Substitutions in an antibody Fv against a TetR-type domain protein

The target is an HTH tetR-type domain-containing protein from Dubosiella newyorkensis.

Target sequence: MTTQSELSREWITQALYELLKTKPFASITNKEITDKAGLSHITIYRLFDSKEEIILKDLKTRIRKSFLKEYHIADLFDFYQSNQELIDCLYQNHLSI

Starting Fv, with heavy (HC) and light (LC) chains each numbered sequentially: VH: EVQLVESGGGLVQPGRSLKLSCLASGSISSINVMKWIRQAPGKGLEWVASISQSGKYIYYADTVKGRFTISRDNARNTLYLQMTSLRSEDTALYYCAALREDDDGRISDFWGPGTVVTVSS VL: EIVLTQSPTTMAASPGEKVTLNCLASSSVSYMTWYQQKSGASPKLWIYGTSNLASGVPNRFSGSGSGTSYSLAISSMEAEDVATYYCLHFNPASPSTFGAGTKLELK

Predicted complex (target, then binder):
């Protein structure tokens, strides 16, 4: 059901972010992500078109939450500091916010 | 279906070591996460450690970190828990558990009957 | 690092009665997992991803919640539902912790 797929997507996303703490995005494989997420290796292909889509969808959600009311320089700075590797990954992959 | 059987429990003195094994009836190479969970007599469940399919990603409860080592041997279909510097509060029934996601995304969970570890002077 | 507080500690219900067991997380989480353990038996996965019933779980069981507040409900209590129920926020990529459990008894 949709709730089951939502759980698997969340496990994949968290596994990717934990891996990003230790190694660059380009060096992270789909097999590594599913191993850490505790899911079968085909699940990531069933749920996402690409490794980049995992980050893009999650970052768009984070950005919308951070900018819901008004934009302050401190808020942008805090967001960047908290998400630096993720934002750098989007830049490296030419993804727009 | 996977059947799990734990062994290696027993009565030991504080400060000693013990190695638990969990043998699976089928291949564990497709098992996505294996875990040790313990339950002290008359108490609730306590997660102890988890290990990923490849053996690469390992997590421990703070209460056992530095003293216990989880490992898996996929070729022998066996999960291990090496316990050192045992304490009376480690006394519990130790369960082996496995989590598997099938190709349709369904989660299956398998538990053994447990092996008793008693740490007493 | 999440602390799960289950309430009540013990509950008794008559056959046919609606039962609700609660799990409060110390910080917001996206889902909850539930285990059932009958006396003298190994635990069984009961509900995962907040509301998905594990294989073999009767449809009188349901799970719900969001944020910090989650529950397991039984629409009509049956004698076979006597057990201890544990909540757990389980993510394979991080450490996990069980709640202390709620013991459900037949009144």
């Amino acid at each position: 059901m949709t709730t089951q797929s939502e759980l698997s997507r969340e496990w994949i996303t968290q596994a990717l972010y934990e891996l990003l703490k230790t190694k660059p995005f380009a060096s992270i494989t789909n097999k590594e992500i599913t191993d850490k997420a505790g899911l079968s290796h085909i699940t990531i292909y069933r749920l996402f078109d690409s490794k980049e889509e995992i980050i893009l969808k999650d970052l768009k959600t984070r950005i919308r939450k951070s900018f819901l009311k008004e934009y302050h320089i401190a808020d942008l700075f805090d967001f960047y500091q908290s998400n630096q590797e993720l934002i750098d990954c989007l830049y490296q992959n030419h993804l727009s916010i | 279906e996977v059947q799990l059987v734990e062994s290696g429990g027993g009565l030991v003195q504080p400060g000693r070591s013990l190695k638990l094994s969990c043998l699976a009836s089928g291949s564990i190479s497709s098992i996505n996460v294996m875990k040790w969970i313990r339950q002290a007599p008359g108490k609730g469940l306590e997660w102890v450690a988890s290990i990923s399919q490849s053996g690469k990603y390992i997590y421990y409860a703070d209460t056992v970190k530095g003293r216990f080592t989880i490992s898996r041997d996929n070729a022998r279909n066996t999960l291990y828990l090496q316990m050192t510097s045992l304490r009376s509060e480690d006394t519990a029934l130790y369960y082996c558990a496995a989590l598997r996601e099938d190709d349709d995304g369904r989660i299956s969970d398998f538990w053994g009957p447990g092996t008793v570890v008693t740490v007493s002077s | 690092e999440i602390v799960l507080t289950q309430s009540p500690t013990t509950m008794a219900a008559s056959p046919g009665e609606k039962v609700t067991l609660n799990c409060l997380a110390s910080s917001s989480v996206s889902y909850m997992t539930w285990y059932q353990q009958k006396s003298g038996a190994s635990p069984k996965l009961w509900i995962y991803g907040t509301s998905n019933l594990a294989s073999g779980v009767p449809n009188r069981f349901s799970g719900s919640g969001s944020g910090t507040s989650y529950s397991l409900a039984i629409s009509s209590m049956e004698a076979e539902d006597v057990a201890t129920y544990y909540c757990l926020h389980f993510n394979p990529a991080s450490p996990s912790t069980f709640g202390a459990g709620t013991k459900l008894e037949l009144k």

Every structure and binding effect described here is a computational prediction, not a measurement.

Variant 1. The starting Fv is the first baseline. The substitutions are HC arginine 106 to leucine, LC tyrosine 31 to isoleucine and LC alanine 93 to aspartate. Arg106 grazes target Gln4, Tyr31 lies against target Leu7, Glu10 and Trp11, hydrogen bonding to the last, and Ala93 touches target Ala15 and Lys36. Introducing them is predicted to lower binding sharply. No reliable pose emerges, so losing the well-connected tyrosine is only a suspected cause.

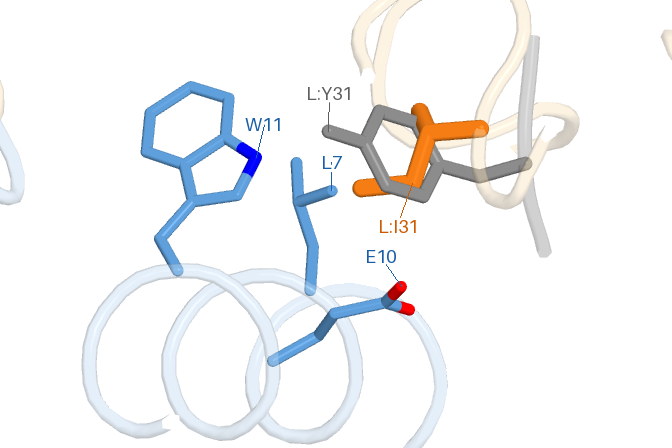
LC tyrosine 31 to isoleucine is overlaid on the baseline pose by target Leu7, Glu10 and Trp11, with the old side chain gray, the new one orange and target residues blue. The close-ups each come from a single predicted structure, whose polar contacts are dashed; the text follows the consensus of the predictions, so the two can differ.

Variant 2. HC aspartate 103 goes to lysine and LC asparagine 91 to arginine. Asp103 rests on target Ile42, and Asn91 skims target Trp11 and Gln14. For this variant, the predicted affinity improves, and it becomes the baseline. Lys103 makes a backbone hydrogen bond to target Arg46, Arg91 has no stable contact, and LC Asn52 gains a bond to the target Thr2 backbone. Other contacts disappear, and the gain has no clear explanation.

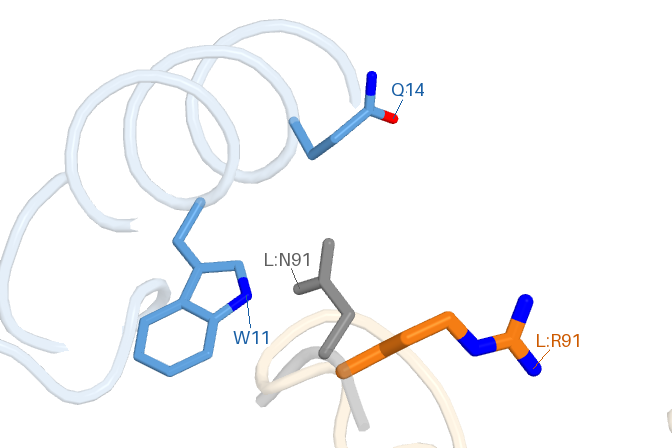
LC asparagine 91 to arginine is shown with target Trp11 and Gln14.

Variant 3. HC tyrosine 57 goes to aspartate and LC proline 92 to leucine. Tyr57 covers target Leu19, Asp35 and Lys36 and hydrogen bonds to Glu32, while Pro92 meets target Trp11 and Gly38. Relative to the baseline, this variant is predicted to bind far worse. The complex cannot be modelled with confidence. A carboxylate near target Glu32 and Asp35 could be repelled, and leucine could loosen a loop that proline stiffens.

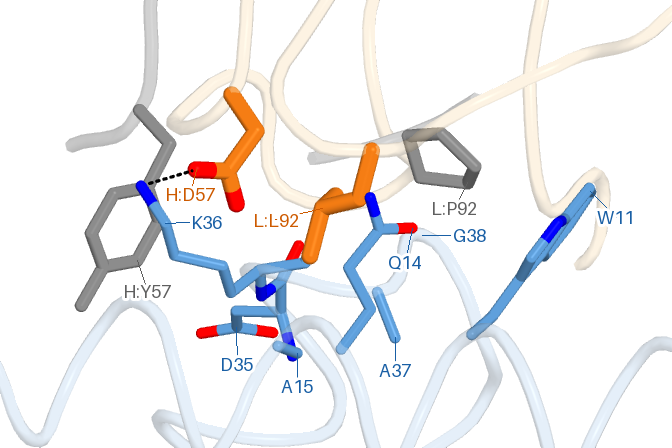
HC tyrosine 57 to aspartate and LC proline 92 to leucine appear with target Trp11, Gln14, Ala15 and Asp35 through Gly38.

Variant 4. HC glutamate 101 goes to histidine and LC serine 51 to glycine. Glu101 contacts target Leu39, hydrogen bonds to Ser40 and Thr43, and forms a salt bridge with Arg46. Ser51 brushes target Met1. Next to the baseline, this variant is predicted to bind better, and both substitutions carry forward. His101 gives up the salt bridge, stays against target Leu39, Ser40 and Thr43, and bonds to Ser8. LC Asn52 now reaches target Met1, perhaps because Gly51 leaves room.

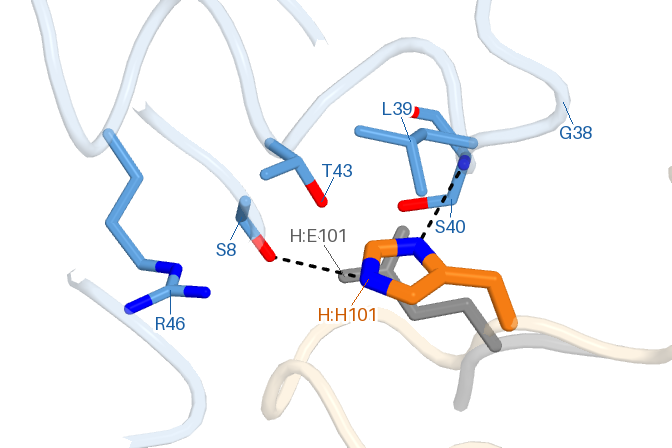
HC glutamate 101 to histidine is shown with target Ser8, Leu39, Ser40, Thr43 and Arg46.

Variant 5. HC valine 33 goes to alanine and LC glycine 49 to leucine. Val33 touches target Gly38, and Gly49 shares a main-chain hydrogen bond with target Thr2. The pair is predicted, relative to the baseline, to be very detrimental to binding. Ala33 hardly reaches target Gly38. Leu49 meets target Thr3, Gln4 and Leu7, but the Thr2 bond and LC Asn52's hold on the target's N-terminus are lost, suggesting that the added bulk displaces this segment.

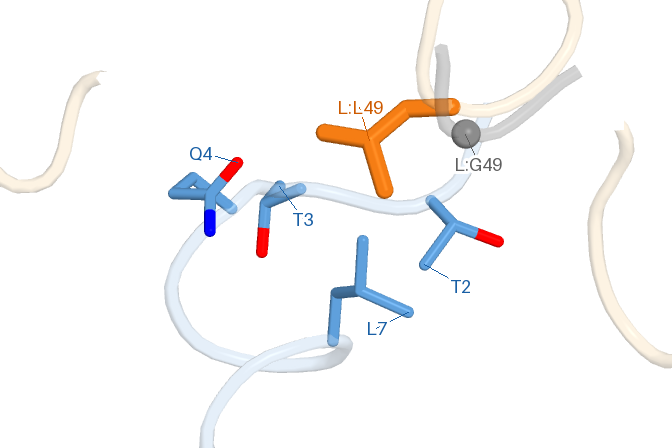
LC glycine 49 to leucine is shown with target Thr2, Thr3, Gln4 and Leu7.

Variant 6. HC tyrosine 59 goes to tryptophan, HC lysine 103 back to aspartate, and LC framework tyrosine 48 to tryptophan. These residues hydrogen bond to target Lys36, Arg46 and Gln4, respectively. Introducing the substitutions is predicted to raise binding, giving a new baseline. Trp59 lies against target Lys36, Trp48 spans target Gln4 and Leu7, and Asp103 regains target Ile42 while keeping the backbone bond to Arg46. The larger rings may bury more surface, though no substitution can be credited alone.

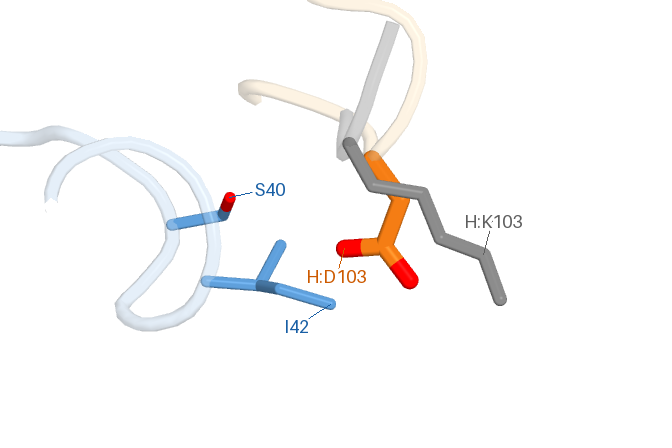
HC lysine 103 to aspartate is shown with target Ser40 and Ile42.

Variant 7. LC glycine 49 goes to isoleucine and LC arginine 91 to tyrosine. Gly49 bonds to target Thr2, and in this baseline Arg91 rests on target Trp11 and hydrogen bonds to Gln14. For this variant, the modelled affinity declines. Ile49 touches target Thr2, Gln4 and Leu7 without the main-chain bond, and Tyr91 engages target Glu10, Trp11 and Gln14. HC Val33 and Ile107 lose contact, so the bulkier residues may shift the fit.

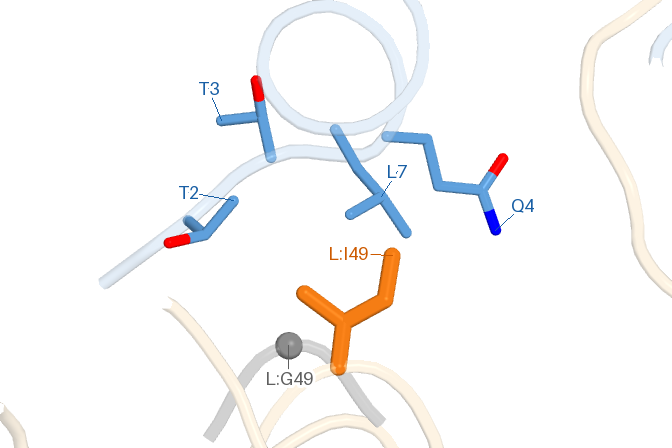
LC glycine 49 to isoleucine is shown with target Thr2, Thr3, Gln4 and Leu7.

Variant 8. HC tyrosine 57 goes to isoleucine and LC asparagine 52 to aspartate. Tyr57 covers target Leu19, Asp35 and Lys36, while Asn52 holds target Met1 and the Thr2 backbone. Relative to the baseline, this variant is expected to bind much worse. Ile57 keeps only target Lys36, and HC Lys56 loses its salt bridge to target Glu32. Asp52, lacking an amide donor, just touches target Thr3. Both sites appear to suffer.

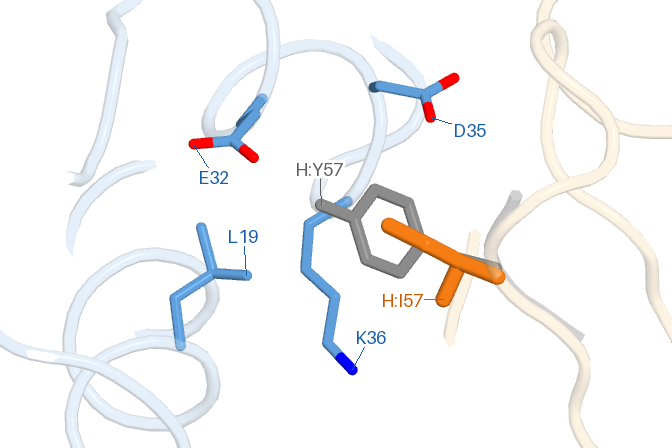
HC tyrosine 57 to isoleucine is shown with target Leu19, Glu32, Asp35 and Lys36.

Variant 9. LC tyrosine 31 goes to glycine and LC glycine 51 to valine. Tyr31 contacts target Leu7, Glu10 and Trp11, and Gly51 grazes target Met1. Next to the baseline, this variant is expected to bind worse. Gly31 has no lasting contact. Val51 presses on target Met1, but LC Gly49 and Asn52 lose their bonds to target Thr2. Either the missing ring or crowding at the N-terminus could be responsible.

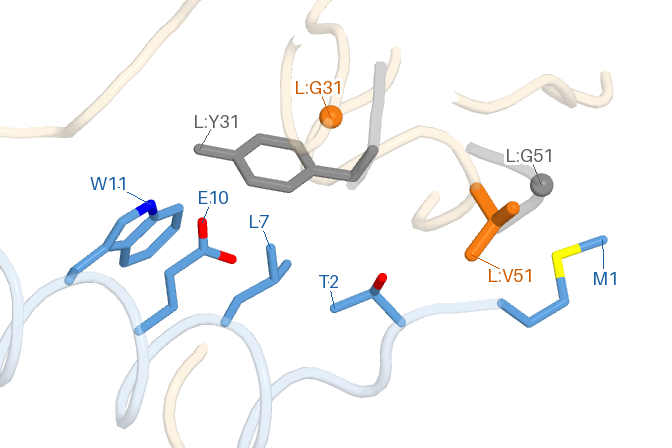
LC tyrosine 31 to glycine and glycine 51 to valine appear with target Met1, Thr2, Leu7, Glu10 and Trp11.

Variant 10. HC tyrosine 57 goes to isoleucine, LC tyrosine 31 to histidine and LC glycine 49 to leucine. The old residues engage the target around Asp35, Trp11 and Thr2, respectively. The combination is expected, relative to the baseline, to be highly detrimental to binding. Ile57 misses target Leu19, His31 keeps only target Leu7, and Leu49 trades the Thr2 bond for contact with target Gln4 and Leu7. The HC Lys56 salt bridge again breaks. The smaller side chains seem unable to cover what the tyrosines do.

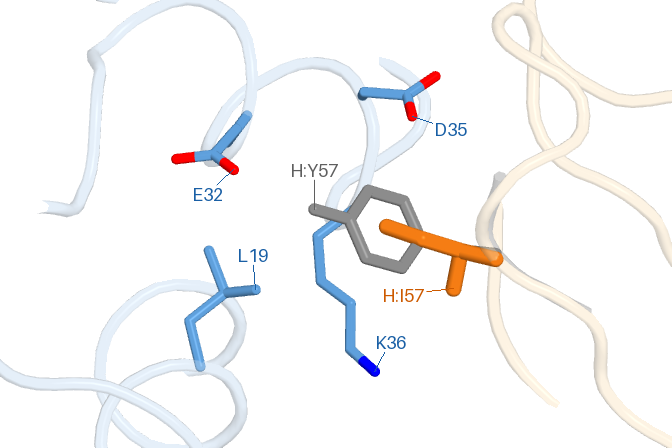
HC tyrosine 57 to isoleucine appears beside target Leu19, Glu32, Asp35 and Lys36.

Variant 11. HC tryptophan 59 goes to tyrosine, HC histidine 101 to glutamate and LC arginine 91 to asparagine, all starting residues. Trp59 touches target Lys36, His101 target Leu39, Ser40 and Thr43, and Arg91 target Trp11 and Gln14. Introducing these reversions is predicted to lower binding greatly. Tyr59 bonds to target Lys36 and Glu101 recovers its salt bridge with target Arg46, but Asn91 scarcely reaches the target. The restored polar contacts apparently do not make up for the lost packing.

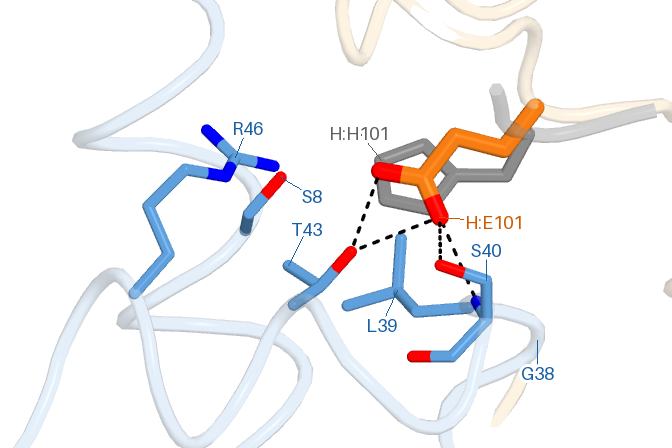
HC histidine 101 to glutamate is shown with target Ser8, Leu39, Ser40, Thr43 and Arg46.

Variant 12. LC tryptophan 48 goes to tyrosine and LC glycine 51 to valine. Trp48 lies on target Gln4 and Leu7, and Gly51 skims target Met1. For this variant, the computed affinity declines. Tyr48 keeps that packing and adds a hydrogen bond to target Gln4, while Val51 makes only glancing contact. As in variant 9, LC Gly49 loses target Thr2 and LC Asn52 loses target Met1, which points toward the shared valine.

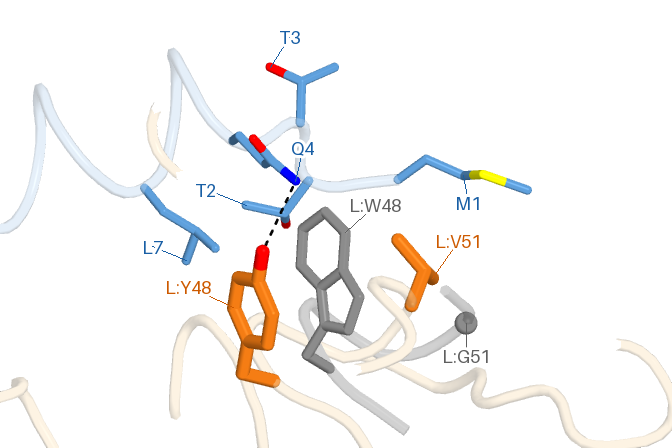
LC tryptophan 48 to tyrosine and glycine 51 to valine appear with target Met1 through Gln4 and Leu7.

Variant 13. HC serine 54 goes to arginine, HC isoleucine 107 to threonine and LC phenylalanine 90 to tyrosine. Ser54 hydrogen bonds to target Asp35 through backbone and side chain, while Ile107 and Phe90 flank target Trp11. Relative to the baseline, this variant is predicted to bind worse. Arg54 forms a salt bridge with target Asp35 but sits near the like-charged Lys31. Tyr90 stays on target Trp11, whereas Thr107 leaves it. Repulsion and reduced nonpolar contact may both contribute.

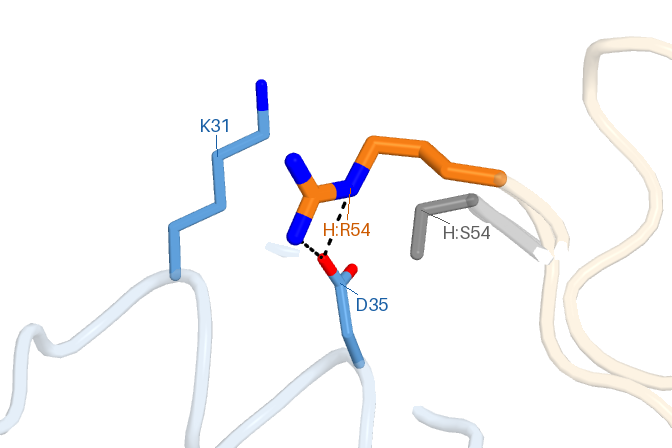
HC serine 54 to arginine is shown with target Lys31 and Asp35.

Variant 14. HC tryptophan 59 goes to valine, LC glycine 49 to aspartate and LC arginine 91 to tyrosine. Trp59 contacts target Lys36, Gly49 target Thr2, and Arg91 target Trp11 and Gln14. Next to the baseline, this variant is predicted to bind far worse. It yields no trustworthy pose, so contacts cannot identify the cause.

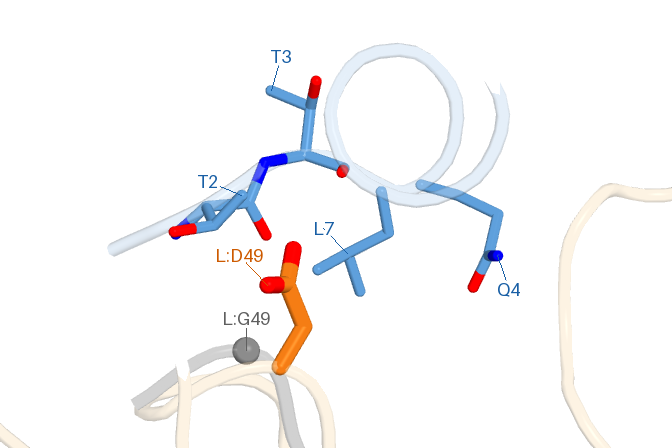
LC glycine 49 to aspartate is overlaid on the baseline pose by target Thr2, Thr3, Gln4 and Leu7.

Variant 15. HC glycine 105 goes to alanine and LC glycine 49 to aspartate. Gly105 brushes target Gln4 and Arg46, and Gly49 bonds to target Thr2. The pair is expected, relative to the baseline, to be strongly detrimental to binding. Ala105 gains a backbone bond to target Gln4. Asp49 touches target Thr2 and Leu7, but the main-chain bond and LC Asn52's contacts vanish. A charged side chain probably suits this tight spot poorly.

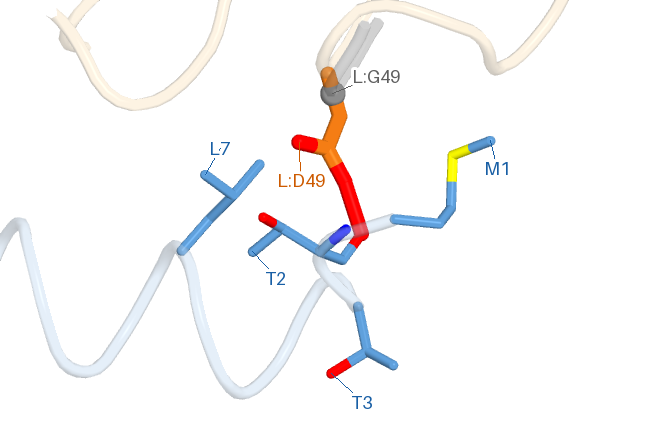
LC glycine 49 to aspartate is shown with target Met1, Thr2, Thr3 and Leu7.

Variant 16. HC glycine 105 goes to tryptophan and LC serine 30 to isoleucine. Gly105 grazes target Gln4 and Arg46, and Ser30 hydrogen bonds to target Glu10. Introducing the pair is predicted to lower binding steeply. Ile30 touches target Glu10 but cannot replace the hydroxyl's bond. Trp105 reaches target Gln4, Ser5, Arg46 and Leu47, yet HC His101 loses its bond to target Ser40 and HC Asp103 leaves target Ile42, suggesting a displaced CDR-H3 loop.

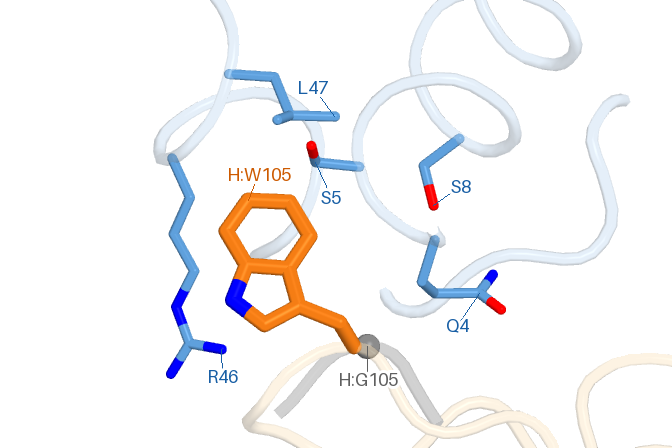
HC glycine 105 to tryptophan is shown with target Gln4, Ser5, Ser8, Arg46 and Leu47.

Variant 17. HC histidine 101 goes to glutamate and LC tryptophan 48 to tyrosine. His101 contacts target Leu39, Ser40 and Thr43, and Trp48 target Gln4 and Leu7. For this variant, the predicted affinity holds about steady, and the baseline stays. Glu101 adds a bond to target Thr43 and the Arg46 salt bridge, while Tyr48 makes only slight contact. Unless these effects cancel, the losses in variants 11 and 12 probably stem from their other substitutions.

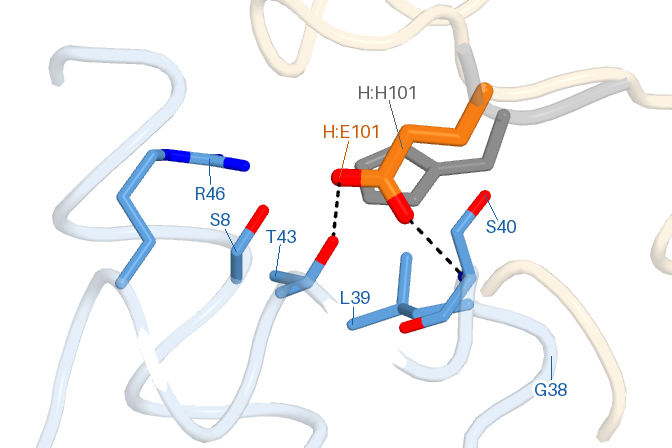
HC histidine 101 to glutamate appears beside target Ser8, Leu39, Ser40, Thr43 and Arg46.

The best design is variant 6, which has a confidently modelled interface and is predicted to bind far better than the start. It carries HC Trp59 and His101 and LC Trp48, Gly51 and Arg91.

Final sequence: VH: EVQLVESGGGLVQPGRSLKLSCLASGSISSINVMKWIRQAPGKGLEWVASISQSGKYIWYADTVKGRFTISRDNARNTLYLQMTSLRSEDTALYYCAALRHDDDGRISDFWGPGTVVTVSS VL: EIVLTQSPTTMAASPGEKVTLNCLASSSVSYMTWYQQKSGASPKLWIWGTGNLASGVPNRFSGSGSGTSYSLAISSMEAEDVATYYCLHFRPASPSTFGAGTKLELK

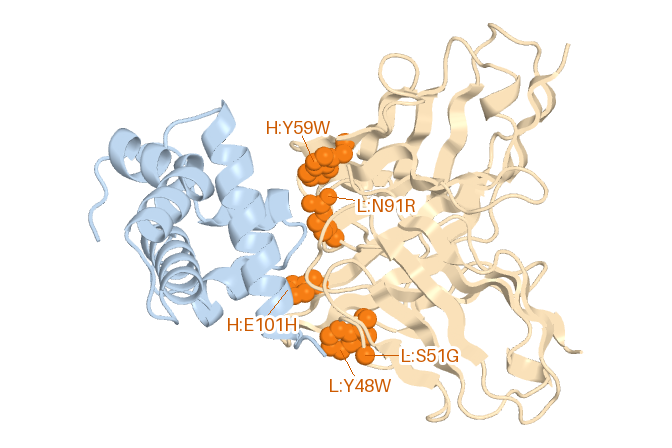
The final complex shows the target in pale blue, the binder in pale orange and side chains that differ from the start as orange spheres.

Because the substitutions come in groups, preferences at single positions are inferences. The predictions favor enclosing target Trp11 with aromatic and nonpolar residues at LC Tyr31, Phe90 and Pro92 and HC Ile107, along with the long side chain of LC Arg91. Around target Asp35 and Lys36, they favor broad rings at HC Tyr57 and Trp59, small hydrogen-bond donors at HC Ser52 and Ser54, and HC Lys56 paired with target Glu32. Target Glu10 appears to suit the hydroxyl of LC Ser30, and the target's N-terminus suits glycines at LC 49 and 51 beside the amide of LC Asn52. Histidine or glutamate seems acceptable at HC 101, as does tryptophan or tyrosine at LC 48.

The predictions disfavor shrinking HC Tyr57 or LC Tyr31, placing a positive charge beside target Lys31, and adding side chains at LC 49, LC 51 or HC 105, where new contacts tend to cost existing ones.